Client: What stands out at this site on the target, a fungal aldos-2-ulose dehydratase beta-propeller domain-containing protein?

Target: MSPPTISEPSFGSNIIEDKRSDGYWVETFHFDKEDPVPGIITSGLVSGEIEFIDNPIAVHAASEKAGTNGYHNPEVTQPWTKHLIGKFDSPVAVVACDITKNGLMDLIICHTYGPFMLKCDMAGGWVSWLENPGRDKLGDGKWKERKIGRWPAMHRMKAGYFTQKSFLEVVAASVVRGEADKVSPIMVMC

Starting 64-residue minibinder: MPRRRIRVQIRRLDPAAPDEDSGPALVVEVPADASGRILVAARRDGDDLVLSFLGEDDVVVPLR

Predicted complex (target, then binder):
């Protein structure tokens, strides 16, 4: 097989998704740490859908032996496949990290936020993580949700080691909390 | 007029633990104006937790 001719570096574009009118979050996502290229995570704030759009190059690469042959063959034209990860009320943030330590990137999400950016569901503000099922089980349905905790208006998160170095943690911050006197006093726990 | 408070929680990510099995390891309340604050980064720096918010100075929380 002759290698493709590449006359000069250029940037092309492909439309992968153009029908998500309620789009809120879009991010590259290495489904498996061993993947040569990422797929895409997208979410809709109104529909509540979180979807993984799998990169056909990543799907194909596990079957390829030669170091560059999968990337030298632009004729691999498989469509990008969408997989529903889950449907949540007001999913406002997603963070990828490998919680299970198996090389498959899990997701931490904030959801059940409420109808508007600065108005929240006082019973909501959930922080959950979603266990990556592996490519073999992407067709089996929604990813398993594991609830971590909640506070109204939980909005953004970061994964890491913050209070200790023995295990992974998530920092989750609310964006607002209504009237300060009705929420709690200022408190520092150290 | 009291200022708004945002809550920052740090929680363990343990795949073996049951759902909702423990409270947060740390809770910090950070003052905010009426529009709130958006967390954009978090790190440990020595004995401090450093929280970065969009368009604002960092909040430094002593851990000891």

Consultant: Target F162, a loop phenylalanine touched by several binder strands. Nearby, the binder's first strand pairs with the target backbone around V170 to S174. All structures and binding changes here are computed predictions, not experimental observations.

Client: Take I10V/L13A/S35P. Binder I10 contacts target F162, T163, E169 and V171, L13 nestles among target I99, I108, I148 and V170, and S35 grazes the surface.

Consultant: This design is predicted to diminish binding sharply, leaving no reliable pose. Alanine probably underfills the hydrophobic pocket around L13, though the mutations are not separated.

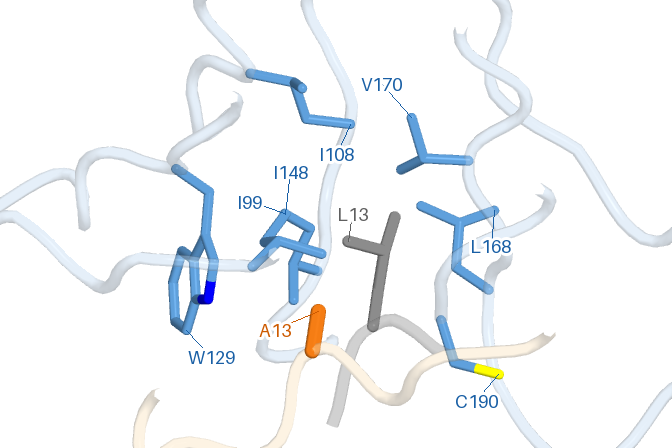
L13A near target I99, I108 and I148, with the old side chain gray, the new one orange and target residues blue. Dashes in these pictures mark polar contacts in a single prediction; the text follows the consensus of the predictions, so the two can differ.

Client: What about P2H/L13D/R44A? Binder P2 has no lasting contact, L13 occupies that pocket, and R44 hydrogen-bonds to the backbone of target F162 and T163.

Consultant: The modelled interaction gets far weaker, and placement becomes uncertain. Burying aspartate's charge could be costly, as could losing arginine's hydrogen bonds.

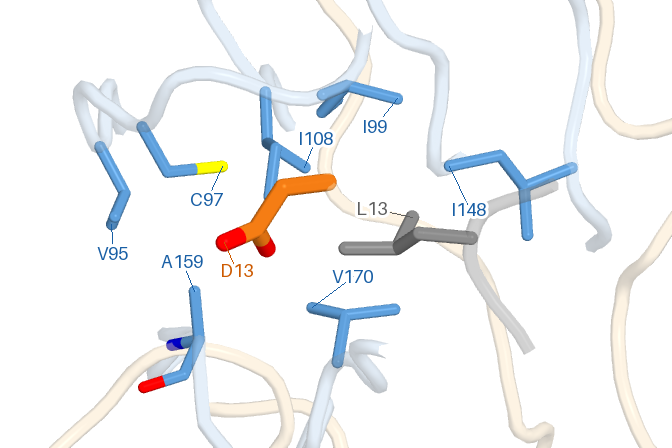
L13D overlaid on the earlier pose, near target I99, I108 and V170.

Client: And I10T/L63F? Binder I10 lies against target F162 and V171, while L63 only brushes F162.

Consultant: Predicted binding drops steeply, with no dependable pose. Threonine's hydroxyl may suit those nonpolar neighbours poorly, but the bulkier F63 could also be responsible.

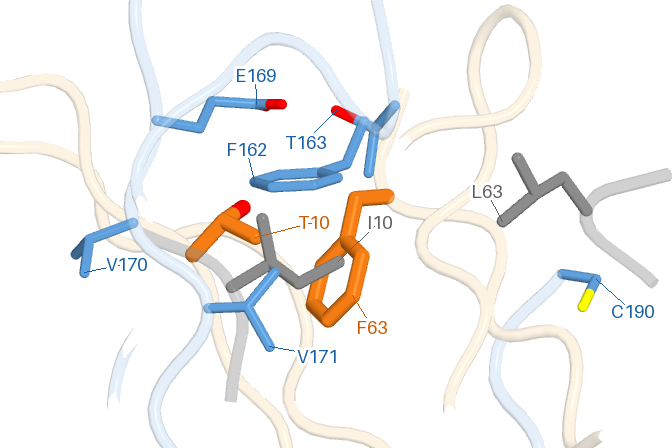
I10T/L63F overlaid on the earlier pose, near target F162 and V171.

Client: R5Y/A25V/A41L changes binder residues that skim target R177, T163 and K158, respectively.

Consultant: The modelled interaction becomes much weaker and has no settled arrangement. Such faint contacts don't explain it; larger side chains might disturb the binder's own fold.

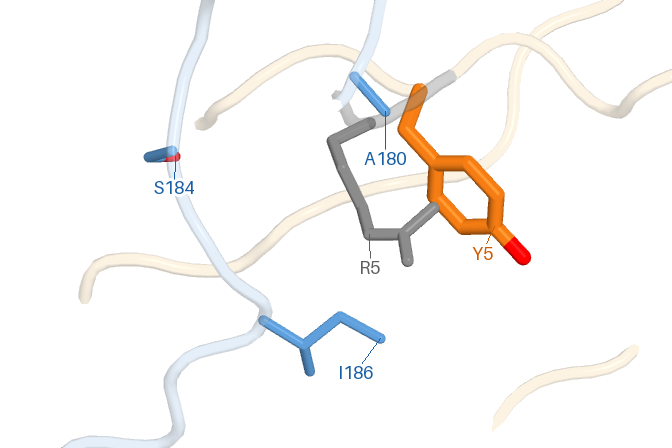
R5Y overlaid on the earlier pose, near target A180, S184 and I186.

Client: How does R4N/L26Y/L51M fare? Binder L26 rests on target T163, while R4 and L51 graze target V176 and V171.

Consultant: It is predicted to diminish binding. N4 still brushes the target, but Y26 and M51 make no lasting contact. Binder D19 loses its salt bridge to target R146, and backbone hydrogen bonds to target R146 and V175 disappear, suggesting a wider loosening.

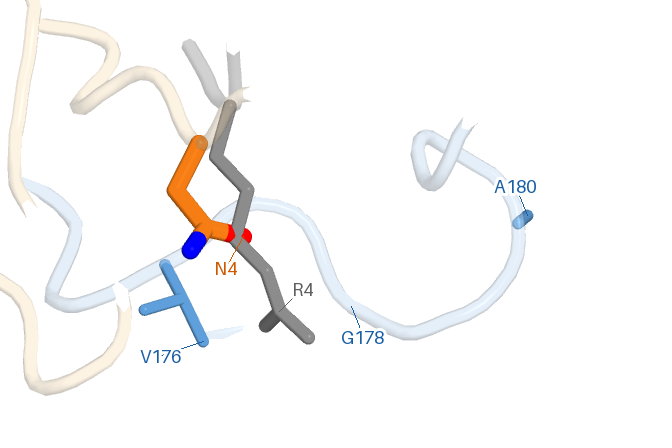
R4N near target V176, G178 and A180.

Client: L13Y/L63I changes the binder's pocket leucine and the one brushing target F162.

Consultant: A large loss of binding is predicted, without a trustworthy pose. Tyrosine may be too big and polar here. Together with alanine and aspartate, it suggests a leucine-shaped pocket, although each came with other mutations.

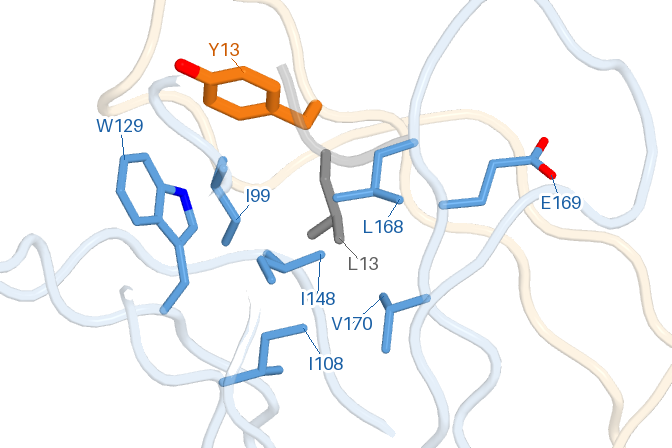
L13Y overlaid on the earlier pose, near target I99, I108 and I148.

Client: What of R3K/P15K/V61K? Binder P15 sits against target I99, T100 and W129, its backbone bonding to target R146; the other two make no regular contact.

Consultant: This is predicted to diminish binding greatly, and no convincing pose emerges. Proline plausibly holds the loop's shape, whereas lysine adds flexibility and positive charge near target R146.

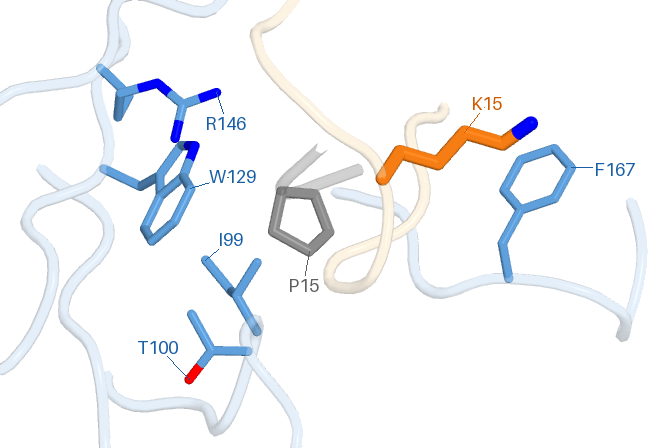
P15K overlaid on the earlier pose, near target I99, W129 and R146.

Client: And E29D/A42P/L63R? Binder A42 fits against target K158, F162 and V171; E29 and L63 graze target S184 and F162.

Consultant: Again the modelled interaction gets far weaker, with placement unresolved. Proline lacks the backbone hydrogen used in strand pairing, so it may disrupt the binder's third strand.

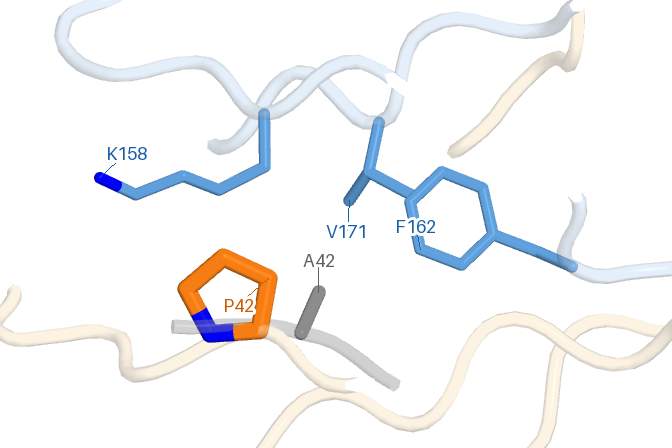
A42P overlaid on the earlier pose, near target K158, F162 and V171.

Client: Consider R11Y/R12L. Binder R11 lies along target I148 and G149 and pairs with the backbone of target V170; R12 touches target F167.

Consultant: The pair is predicted to boost binding and becomes the current lead. Y11 keeps that pairing, adds packing against target V170 and hydrogen-bonds to the backbone of target R150. L12 meets target Q164 and E169. The ring may cover this patch better, despite loss of the D19 salt bridge, but neither mutation earns the credit alone.

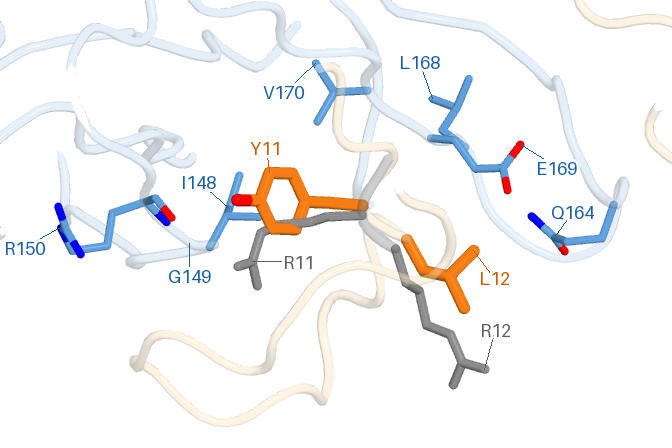
R11Y/R12L near target I148, R150, Q164 and V170.

Client: On that lead, what does G23Q/L39W do? Binder G23 skims target I148, and L39 rests on target A173.

Consultant: The modelled interaction gets weaker. Q23 makes no lasting contact, while W39 spreads across target R156 to K158 and V171 to A173. Binder I10 and I38 lose touch with target F162 and H155, so the large ring may displace useful contacts.

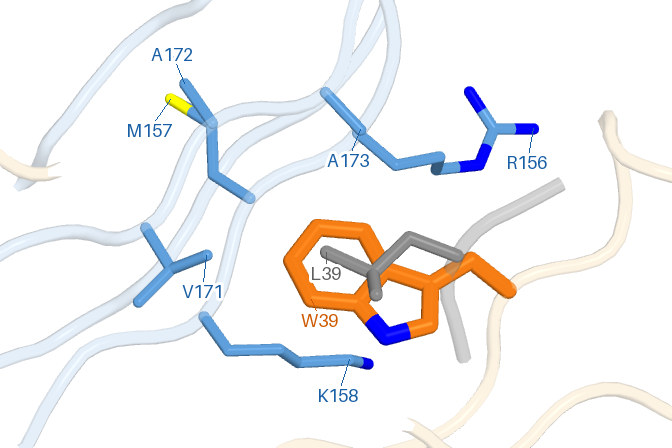
L39W near target R156, K158 and A173.

Client: And R7K/G23F/R37G? Binder R7 lies on target W151 and bonds to target S174; G23 and R37 barely reach the target.

Consultant: Predicted binding is essentially unchanged, so the current lead stays. K7 retains the W151 contact and backbone pairing, though another bond to S174 goes. F23 and G37 contribute little contact. Lysine's long chain seems an adequate substitute.

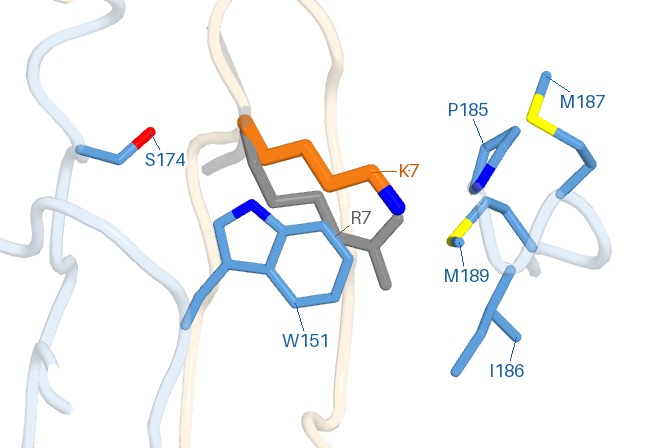
R7K near target W151 and S174.

Client: What about R4H/S22A? Binder R4 contacts target V176 and R177, and S22 shares a backbone hydrogen bond with target I148.

Consultant: The modelled interaction holds about level, and neither mutation is kept. H4 and A22 only brush the target, suggesting these peripheral contacts are dispensable.

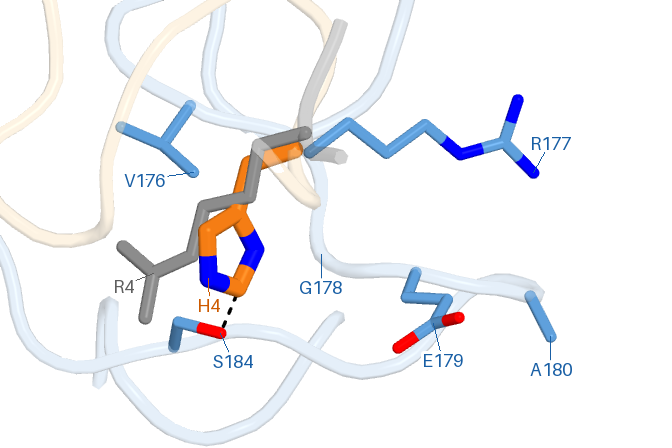
R4H near target V176, R177 and G178.

Client: In R3S/E29D/L39F, only binder L39 starts with a persistent contact, to target A173.

Consultant: The design is predicted to diminish binding severely, with no credible pose. Both aromatics at 39 accompany losses, yet the larger tryptophan retained a pose, so bulk alone cannot explain this. E29D also appeared in an earlier steep loss.

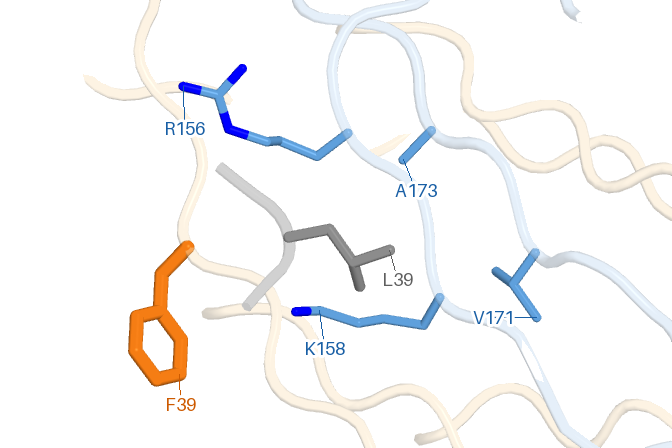
L39F overlaid on the earlier pose, near target R156, V171 and A173.

Client: How about I10V/G23E/L54E? Binder I10 still touches target F162, T163, E169 and V171; G23 grazes target I148, and L54 has no regular contact.

Consultant: The modelled interaction gets stronger, making this the current lead. V10 keeps those contacts except T163, and neither glutamate engages the target steadily. Binder D21 and S22 gain hydrogen bonds to the backbone of target R150 and I148, but those also appeared in designs that did not improve, so the cause is unclear. Valine's fit here suggests that the earlier loss with I10V owed more to L13A or S35P.

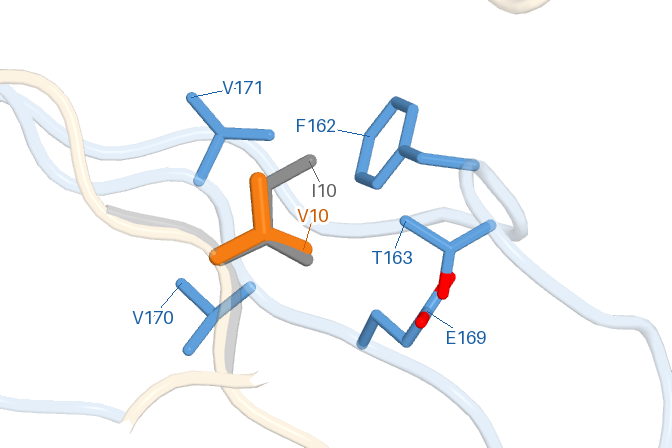
I10V near target F162, E169 and V171.

Client: And R3P/R5P? Binder R3 has no lasting contact, while R5 skims target V176 to G178.

Consultant: Predicted binding scarcely moves, and the current lead stands. Both prolines just brush target V176. They are probably tolerated because they precede the main strand pairing.

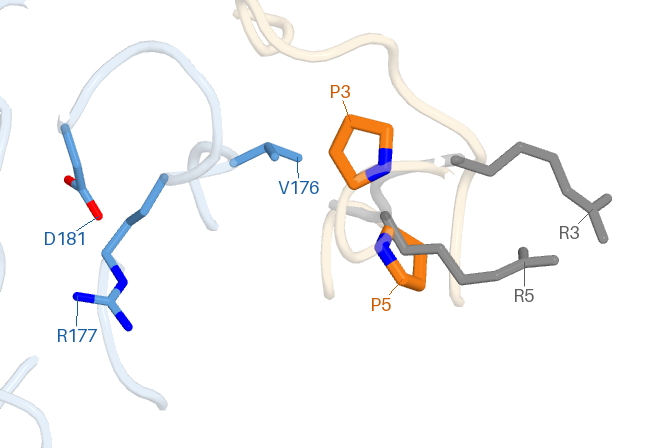
R3P/R5P near target V176, R177 and D181.

Client: Which design is best overall?

Consultant: The one carrying I10V/R11Y/R12L/G23E/L54E. It is predicted to bind far more strongly than the start, with a confidently modelled interface.

Final sequence: MPRRRIRVQVYLLDPAAPDEDSEPALVVEVPADASGRILVAARRDGDDLVLSFEGEDDVVVPLR

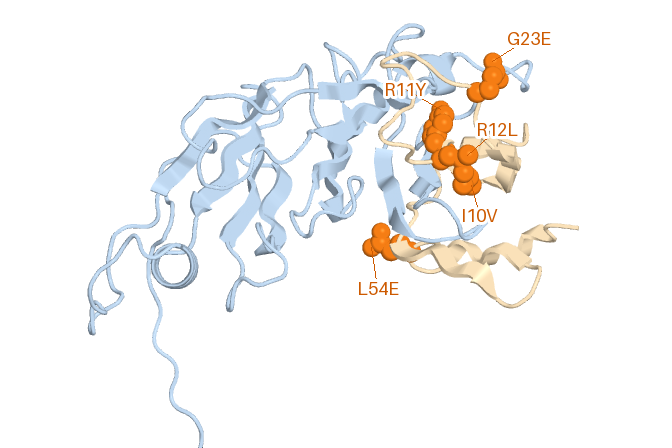
The final complex, with the target pale blue, the binder pale orange and side chains that differ from the start as orange spheres.

Client: So what does this target want from a binder?

Consultant: The predictions favor a strand whose positions 7, 9, 11 and 13 pair with the backbone of target S174, A172, V170 and L168. On the binder, they favor arginine or lysine at 7 against target W151, valine or isoleucine at 10 beside target F162, and tyrosine with leucine at 11 and 12. Leucine at 13 fills the hydrophobic pocket, and proline at 15 meets target W129. Binder A42, R44 and L49 gather around target F162, with R44 bonding to its backbone.

They argue against tiny, charged or aromatic replacements at 13, threonine at 10, lysine at 15, aromatics at 39 and proline at 42. Each came with other mutations, so these warnings remain inferences.